Biochemist: The surface in question belongs to the RelE toxin from Candidatus Woesebacteria, a member of a family known for cutting messenger RNA on the ribosome. The nanobody covers the end of a helix, the loop that follows it, the very start of the chain and a second short loop. That gives a mix of lysines, a glutamate, greasy side chains and exposed backbone.
The target: MEVVVTPQAKKQIKKLSKVTQILIVEKLKKLELGILVNFQKLSGYKGAFRVRVGNYRIVYRLLKGKAYVVLVGHRKEIYLLLRKLLG
The starting nanobody: QVQLQESGGGLVQAGGSLRLSCAASGSTSIIDRMGWYRQAPGKQRELVAVIRKTLTYYADSVKGRFTISRDNAKNTVYLQMDSLRPEDTAVYYCNALRFYPPPYDYWGQGTQVTVSS

Co-folded model of the target and the binder:
């Protein structure tokens, strides 16, 4: 499926270490190719999903066959960021 | 409704080459990604290679030896298998994935590849 990274998520990725950025990009490639088998639906947020990359999380929304990456952040902060962004 | 037909399997000596083909028919406009999986006796089906547009992915065990390609005009995916090893022996399955909605996998009947030592 097509993967679209939002401007906010791009800024979040750029703040991470180069090693973490590479791992995130590789995970997004797998998402585009549909080879991620362990993505998780986010409770309380319809159409939102979470993928793990070490201590980091990628949050995306599935809309009309596209995956919109809306947040990338540390596991400790991701639900606070998600609440602020999606309510 | 997508039908997948594999061809090109067979018996080959180690170090040899085979080219698999998979033609898709039916409602092919819904296909997002195509690929190849394989299953050896007593093992789980495993990913070999996938292709979407120009993006490709290979299992580590086949990188540098196998090449996936796609002819969109013919709705056909190919797997060029070079430097074959006995551990490549398996039934090879063509796969087509529709992502939305709901995600759905279509499978071919499989083609046997046997690599003799």
């Amino acid at each position: 499926m097509e993967v679209v990274v939002t401007p906010q998520a791009k800024k979040q990725i750029k703040k991470l270490s180069k090693v973490t950025q590479i791992l995130i990009v590789e995970k997004l490639k797998k998402l585009e190719l549909g080879i991620l088998v362990n993505f998780q639906k986010l409770s309380g947020y319809k159409g939102a999903f979470r993928v793990r990359v070490g201590n980091y999380r990628i949050v995306y929304r599935l809309l009309k066959g596209k995956a919109y990456v809306v947040l990338v952040g540390h596991r400790k902060e991701i639900y606070l960021l998600l609440r602020k962004l999606l309510g | 409704q997508v039908q997948l037909q594999e061809s090109g399997g067979g018996l080959v000596q180690a170090g040899g080459s085979l080219r698999l083909s998979c033609a898709a028919s039916g409602s092919t406009s819904i296909i997002d990604r195509m690929g190849w999986y394989r299953q050896a006796p007593g093992k789980q089906r495993e990913l070999v290679a996938v292709i979407r547009k120009t993006l490709t992915y290979y299992a580590d065990s086949v990188k540098g030896r196998f090449t996936i390609s796609r002819d969109n005009a013919k709705n056909t995916v190919y797997l060029q298998m070079d430097s074959l090893r006995p551990e490549d022996t398996a039934v090879y399955y063509c796969n087509a994935l529709r992502f939305y909605p709901p995600p759905y996998d279509y499978w071919g009947q499989g083609t046997q590849v046997t690599v003799s030592s």

Structural biologist: Both chains are numbered sequentially as shown, not by an antibody scheme. On the target, the helix supplies Lys29, Lys30, Glu32 and Leu33, and the loops supply Met1, Glu2, Gly34, Ile35, Lys64 and Gly65. The structures are computed, and each edit's effect is inferred from how a structure prediction model scores the interface; nothing here is measured.

Biochemist: Start in CDR3 with p.Pro103Arg. What does the proline do in the parent?

Structural biologist: It has no steady contact with the target. The edit is predicted to improve binding, so this mutant becomes the parent. Arg103 now hydrogen-bonds to the backbone of the target's Gly34. A long, polar side chain can probably use exposed backbone that proline cannot.

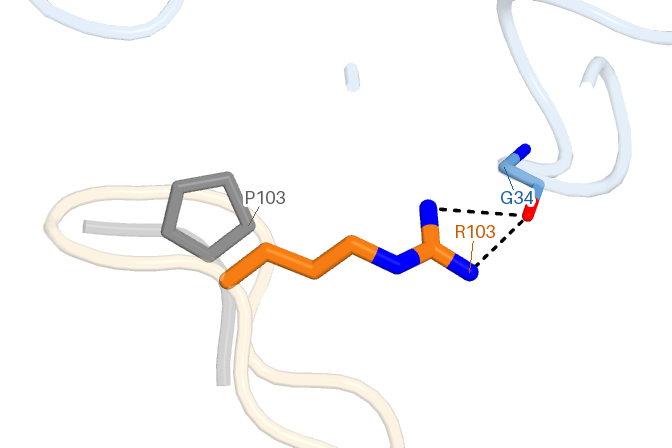
Close-up of p.Pro103Arg with the target's Gly34, the old side chain in gray, the new one in orange and the target in blue. Only one of the repeated predictions is pictured each time, with dashes for its possible hydrogen bonds; a bond that most other predictions lack is treated as absent in the text.

Biochemist: Next is p.Thr56Ile in CDR2. Thr56 hydrogen-bonds to the target's Lys29 through its own backbone.

Structural biologist: Predicted binding is essentially unchanged, and the parent stays. Ile56 keeps that hydrogen bond, as one would expect when the backbone makes it, not the side chain. Nearby, the binder's Tyr57 loses its contact with the target's Leu33, at no visible cost.

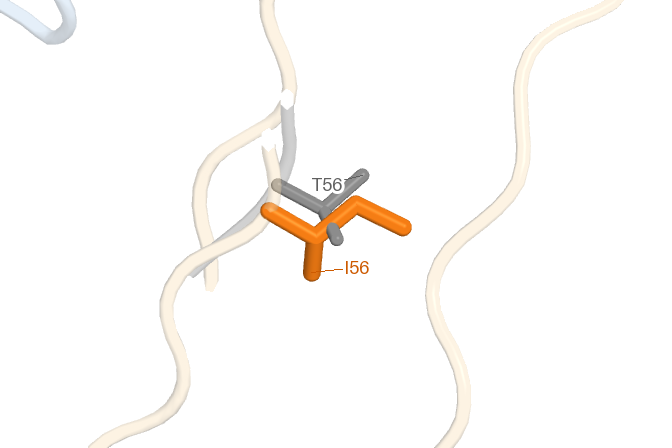
Close-up of p.Thr56Ile, with no target residue near enough to be drawn.

Biochemist: Now p.Arg52Trp, also in CDR2. The arginine lies against the target's Met1 and Glu32 and forms a salt bridge with Glu32.

Structural biologist: This edit is predicted to impair binding, so it is not kept. Trp52 still rests on Met1 and Glu32, but the salt bridge is gone, since tryptophan carries no charge. The binder's Asp32 also loses its hydrogen bond to the backbone of Met1, while Arg33 gains one to the backbone of Gly34. The lost charge pairing is the likeliest reason.

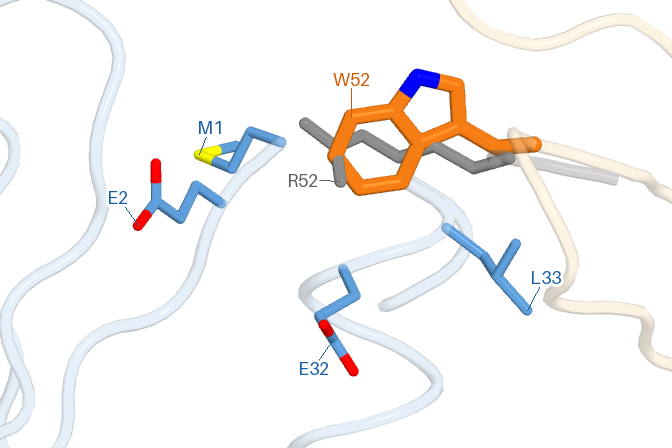
Close-up of p.Arg52Trp with the target's Met1, Glu2, Glu32 and Leu33.

Biochemist: Over to CDR1 and p.Arg33Leu. In the parent, Arg33 hydrogen-bonds to the backbone of the target's Leu33 and also lies against that residue.

Structural biologist: Binding is predicted to be severely impaired, and the parent stands. The model finds no placement it trusts for this mutant, so there are no new contacts to interpret. Leucine is greasy and cannot replace the side chain's hydrogen bond, which may be part of the problem.

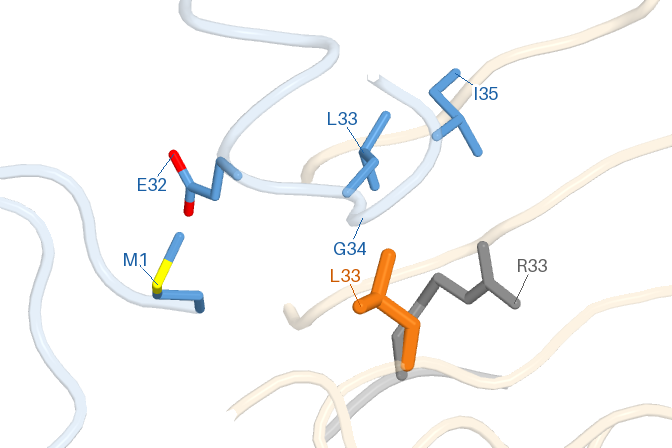
Close-up of p.Arg33Leu, laid onto the earlier design's pose, with the target's Met1, Glu32, Leu33, Gly34 and Ile35.

Biochemist: Back to position 52, this time with p.Arg52Ser. The arginine still has its salt bridge to Glu32 and its contact with Met1.

Structural biologist: The model predicts a large loss of binding, and the edit is dropped. Ser52 only grazes the target's Leu33. Around it, Asp32 loses its bond to Met1, Arg33 no longer rests on Leu33, and Thr56 loses its backbone hydrogen bond to Lys29. Thr54 gains a hydrogen bond to Glu32, which does not make up for the rest. Serine is probably too short, and it has no charge to offer Glu32.

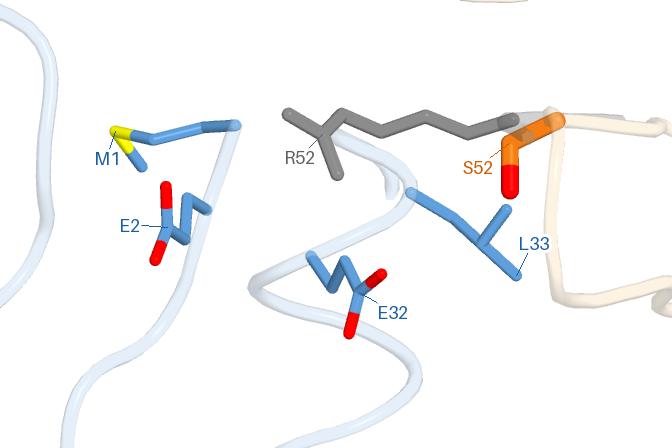
Close-up of p.Arg52Ser with the target's Met1, Glu2, Glu32 and Leu33.

Biochemist: What about an aromatic in CDR1, p.Arg33Phe? The arginine it replaces bonds to the backbone of Leu33 and covers that residue.

Structural biologist: That is predicted to impair binding badly, so the parent remains. The modelled nanobody settles elsewhere on the toxin, with Phe33 against the target's Val19, Ile22 and Leu23. A large greasy ring may simply favor that greasier patch over the intended one.

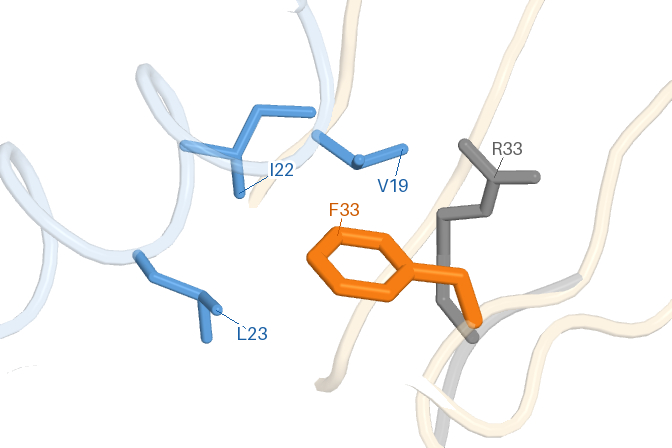
Close-up of p.Arg33Phe, the old binder laid onto the new pose, with the target's Val19, Ile22 and Leu23.

Biochemist: Then p.Arg33Lys keeps the positive charge. The contacts at stake are the same two with the target's Leu33.

Structural biologist: Even so, the predicted loss is large, and the edit is not carried forward. The model gives no reliable pose, so the contacts cannot say why. Positive charge alone evidently does not preserve the predicted interface.

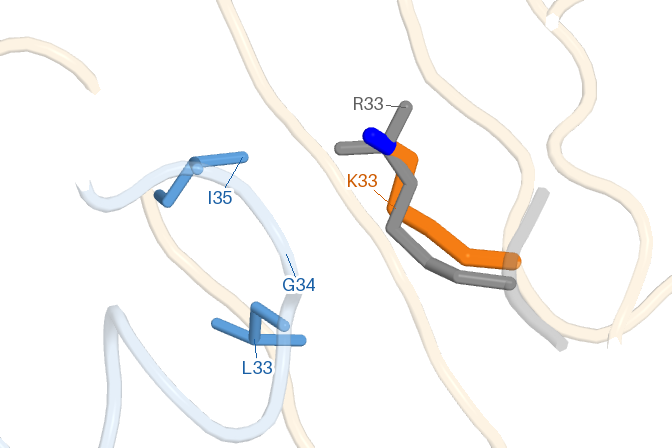
Close-up of p.Arg33Lys with the target's Leu33, Gly34 and Ile35.

Biochemist: And p.Arg33Asn, which is shorter, polar and uncharged, with the same starting contacts?

Structural biologist: It is predicted to impair binding, though less drastically than the leucine, phenylalanine and lysine edits. The parent stays. Asn33 keeps the hydrogen bond to the backbone of Leu33 but no longer lies against that residue. Losing that packing is a plausible reason.

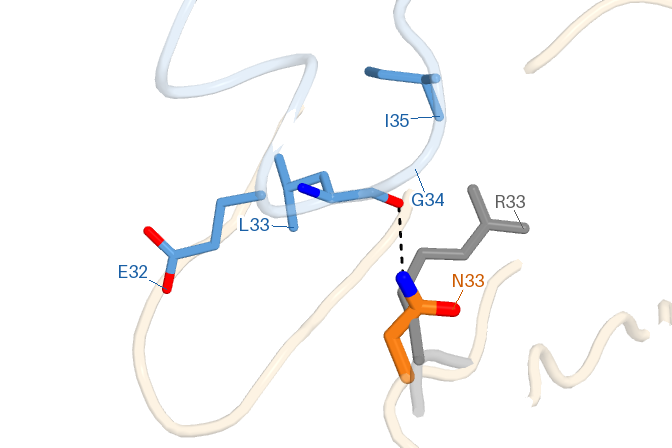
Close-up of p.Arg33Asn with the target's Glu32, Leu33, Gly34 and Ile35.

Biochemist: Staying there, p.Arg33Thr. Again the arginine bonds to the backbone of Leu33 and rests against it.

Structural biologist: This one is predicted to improve binding, and the mutant becomes the new parent. Thr33 makes both of those contacts itself. Its small side chain is part polar and part greasy, which may suit the spot. The contact list alone, though, does not show why it surpasses arginine.

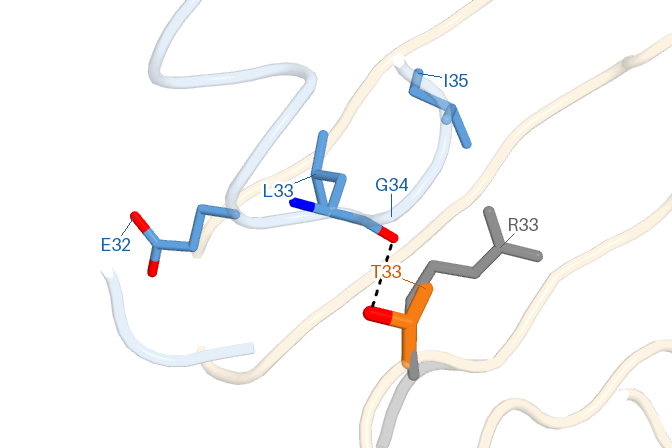
Close-up of p.Arg33Thr with the target's Glu32, Leu33, Gly34 and Ile35.

Biochemist: With Thr33 in place, consider p.Arg52Leu. Arg52 still pairs with the target's Glu32 and touches Met1.

Structural biologist: Binding is predicted to be strongly impaired, so Arg52 is retained. No dependable pose emerges for the leucine mutant. Leucine cannot form a salt bridge with Glu32, and that probably matters.

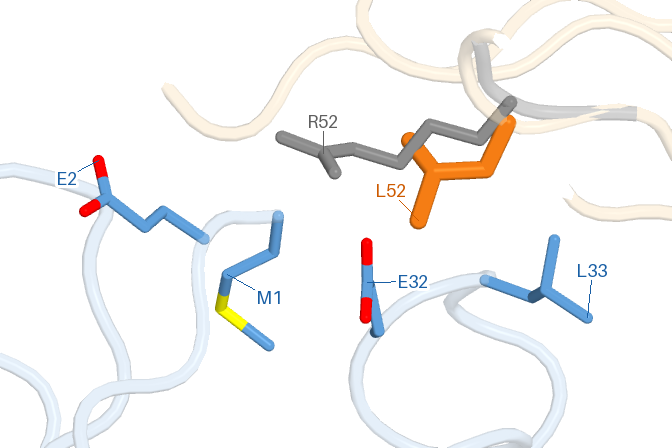
Close-up of p.Arg52Leu, laid onto the earlier design's pose, with the target's Met1, Glu2, Glu32 and Leu33.

Biochemist: Turn to p.Tyr57Asp in CDR2. The tyrosine lies across the target's Lys30, Leu33 and Ile35.

Structural biologist: The edit is predicted to leave binding about where it was, and the parent is unchanged. Asp57 forms salt bridges with Lys29 and Lys30 and touches Lys29 and Ile35, but it gives up Leu33. New charge pairing with the lysines may offset the lost aromatic surface.

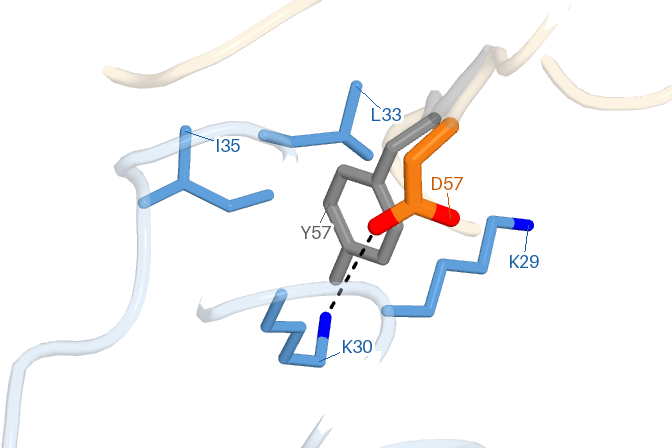
Close-up of p.Tyr57Asp with the target's Lys29, Lys30, Leu33 and Ile35.

Biochemist: At the start of CDR2 there is p.Val50Phe. Val50 sits against the target's Leu33 and Ile35.

Structural biologist: A severe loss of binding is predicted, and valine stays. The binder is placed differently, with Phe50 against the target's Val19, Ile22 and Leu23. The larger ring may not fit where valine did.

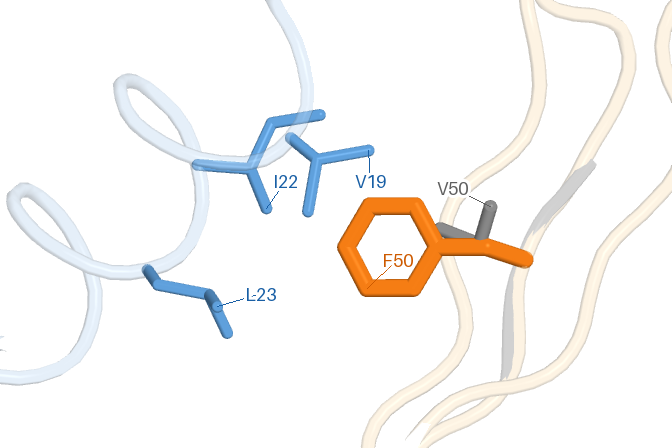
Close-up of p.Val50Phe, the old binder laid onto the new pose, with the target's Val19, Ile22 and Leu23.

Biochemist: In CDR3, p.Pro101Ile changes a residue with no steady contact to the target.

Structural biologist: It is nonetheless predicted to impair binding greatly, so the parent is kept. Ile101 makes no steady contact either, yet the whole pose shifts. Direct contacts cannot explain that. Proline is unusually rigid, so the loop's shape may depend on it.

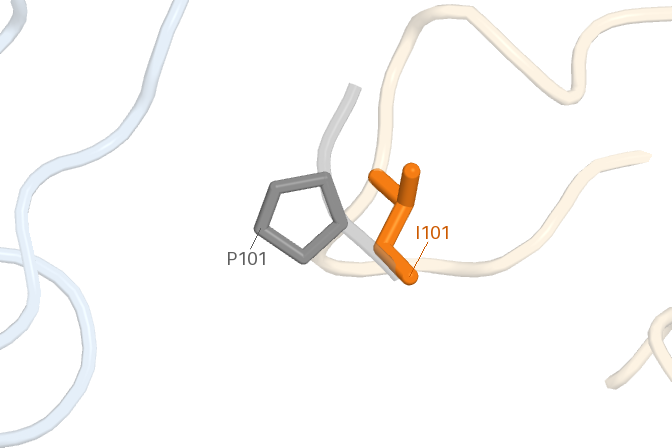
Close-up of p.Pro101Ile, the old binder laid onto the new pose, with no target residue near enough to be drawn.

Biochemist: Then p.Ile51Tyr, in CDR2. Ile51 has only a slight brush with the target's Leu33.

Structural biologist: The model predicts a heavy loss of binding, and isoleucine remains. It cannot place this mutant with confidence, so no new contacts can be read. Tyrosine's extra bulk and polarity may be poorly tolerated there.

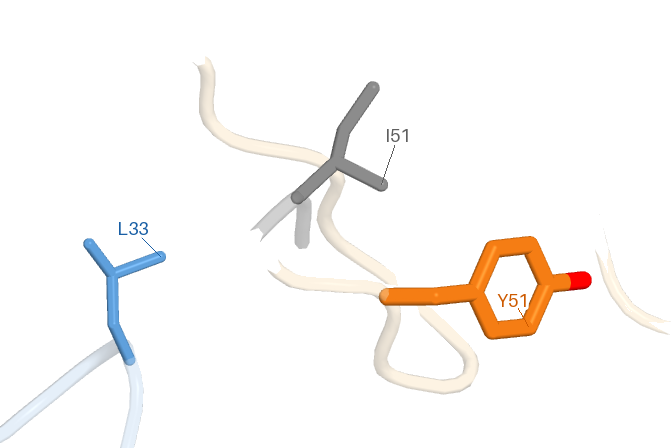
Close-up of p.Ile51Tyr with the target's Leu33.

Biochemist: Position 52 again, with p.Arg52Tyr. The arginine's partners are still Met1 and Glu32, the latter through a salt bridge.

Structural biologist: Binding is predicted to be severely impaired, and the edit is set aside. Tyr52 looks respectable on paper: it rests on Met1 and Glu32 and hydrogen-bonds to the backbone of Met1. But the salt bridge is gone, and so is Asp32's bond to Met1. The missing charge pairing fits the direction of the result, though the contacts don't explain why it is so large.

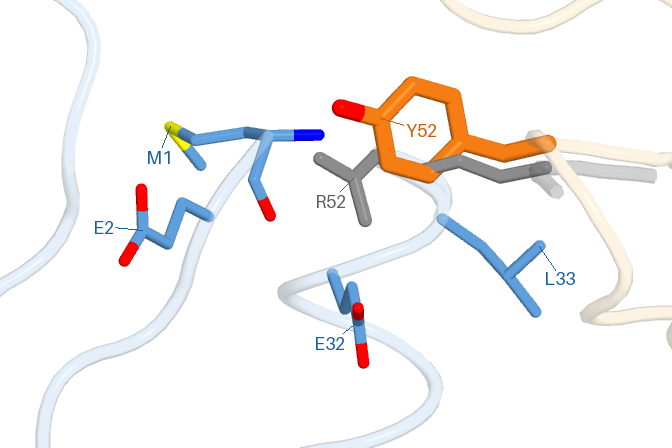
Close-up of p.Arg52Tyr with the target's Met1, Glu2, Glu32 and Leu33.

Biochemist: And p.Arg52Pro, which would replace the same salt bridge and packing?

Structural biologist: Another large predicted loss, so the parent holds. The model offers no trustworthy pose. Proline is short, uncharged and rigid, and any of those traits could contribute.

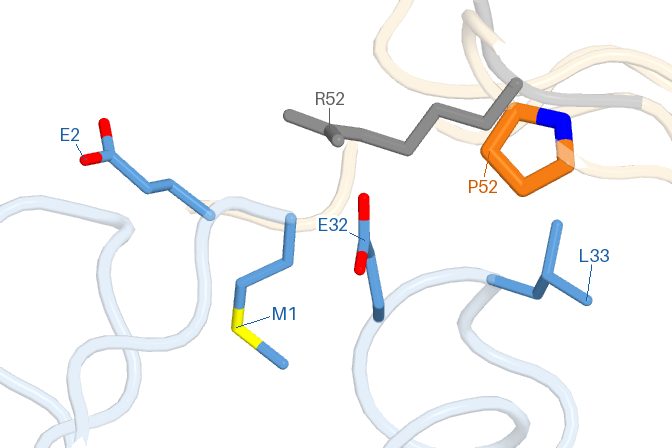
Close-up of p.Arg52Pro, laid onto the earlier design's pose, with the target's Met1, Glu2, Glu32 and Leu33.

Biochemist: Return to CDR3 for p.Arg103Ser. Arg103 hydrogen-bonds to the backbone of the target's Gly34.

Structural biologist: This edit is predicted to impair binding, and Arg103 stays. Ser103 has no steady contact with the target, and the binder's Phe99 also loses its contacts with Met1 and Gly34. Serine is polar but probably too short to reach.

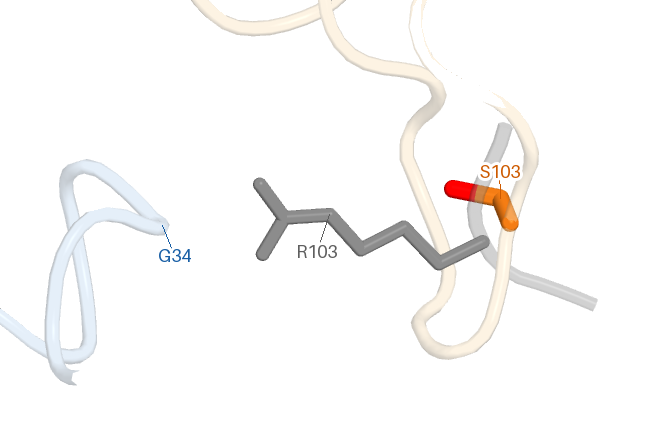
Close-up of p.Arg103Ser with the target's Gly34.

Biochemist: Now p.Ile30Gly in CDR1. Ile30 has no steady contact with the target.

Structural biologist: The mutant is predicted to improve binding and becomes the parent. Gly30 does not touch the target either, so the contacts leave the gain unexplained. Glycine is smaller and more flexible, which might help the loop settle, but that is only a guess.

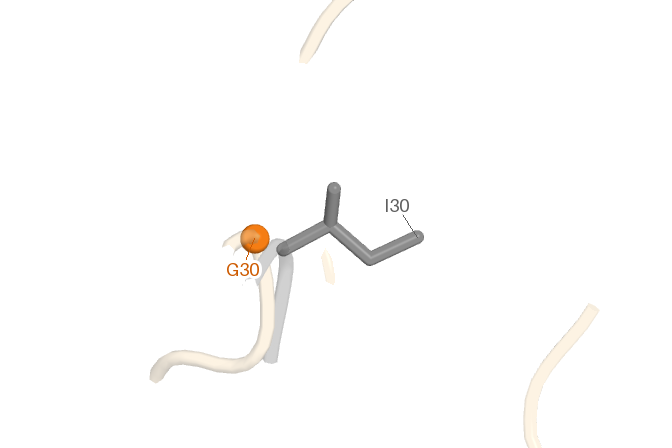
Close-up of p.Ile30Gly, with no target residue near enough to be drawn.

Biochemist: Next, p.Phe99His in CDR3. Phe99 lies against the target's Met1, Gly34 and Gly65.

Structural biologist: It is predicted to impair binding, so phenylalanine is kept. His99 holds on to Met1 but loses both glycines. Histidine is aromatic too, but smaller and more polar, and so probably a poorer match for this contact.

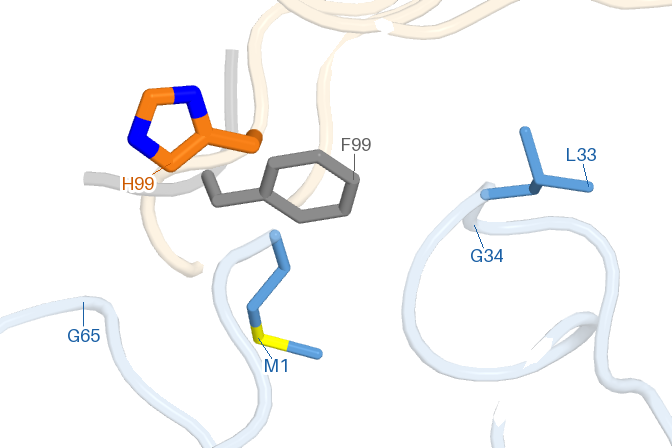
Close-up of p.Phe99His with the target's Met1, Leu33, Gly34 and Gly65.

Biochemist: Which design stands as the overall best?

Structural biologist: The parent from the glycine edit, carrying p.Pro103Arg + p.Arg33Thr + p.Ile30Gly. Its predicted binding is far better than the starting nanobody's, and its modelled interface is confident.
The best design: QVQLQESGGGLVQAGGSLRLSCAASGSTSGIDTMGWYRQAPGKQRELVAVIRKTLTYYADSVKGRFTISRDNAKNTVYLQMDSLRPEDTAVYYCNALRFYPPRYDYWGQGTQVTVSS

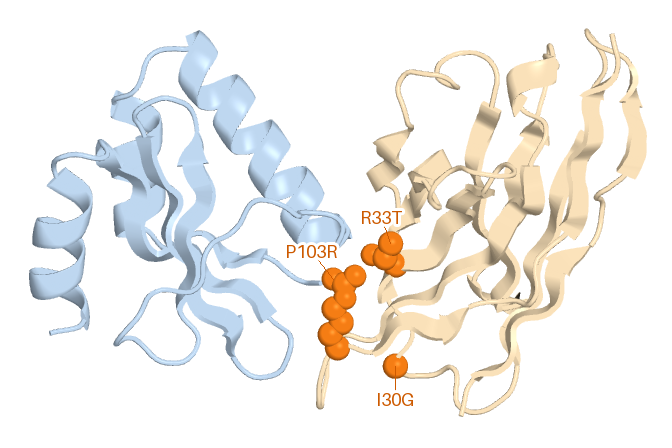
The whole complex of the best design, with the target in pale blue, the binder in pale orange and the side chains that differ from the start as orange spheres.

Biochemist: So what does this target want from a binder?

Structural biologist: The predictions favor a positive charge at position 52, facing the target's Glu32. All five replacements for Arg52 score worse, including aromatics that keep the packing. At 103 they favor a long side chain that can hydrogen-bond to Gly34's backbone; proline and serine both miss it. At 33 they favor a small side chain that both bonds to Leu33's backbone and rests against that residue. Threonine does so, while asparagine manages only the bond.

Biochemist: And the greasy contacts?

Structural biologist: Val50 covers Leu33 and Ile35, and Phe99 covers Met1, Gly34 and Gly65. In each case the one replacement tried scores worse. Position 57 is more forgiving: an aromatic ring or a negative charge near the lysines comes out about equal. Position 56 also tolerates change, since its backbone makes the bond. Asp32, Leu47, Leu55 and Tyr100 touch the target as well, but no edit tests them directly.

Biochemist: What should a designer avoid?

Structural biologist: Large aromatics at 33, 50 or 51, an uncharged residue at 52, and isoleucine in place of Pro101. Residues that don't touch the target deserve attention too: Pro101 and Gly30 both matter in the predictions, for reasons the contacts don't show. Whether any of these nanobodies truly binds remains unknown.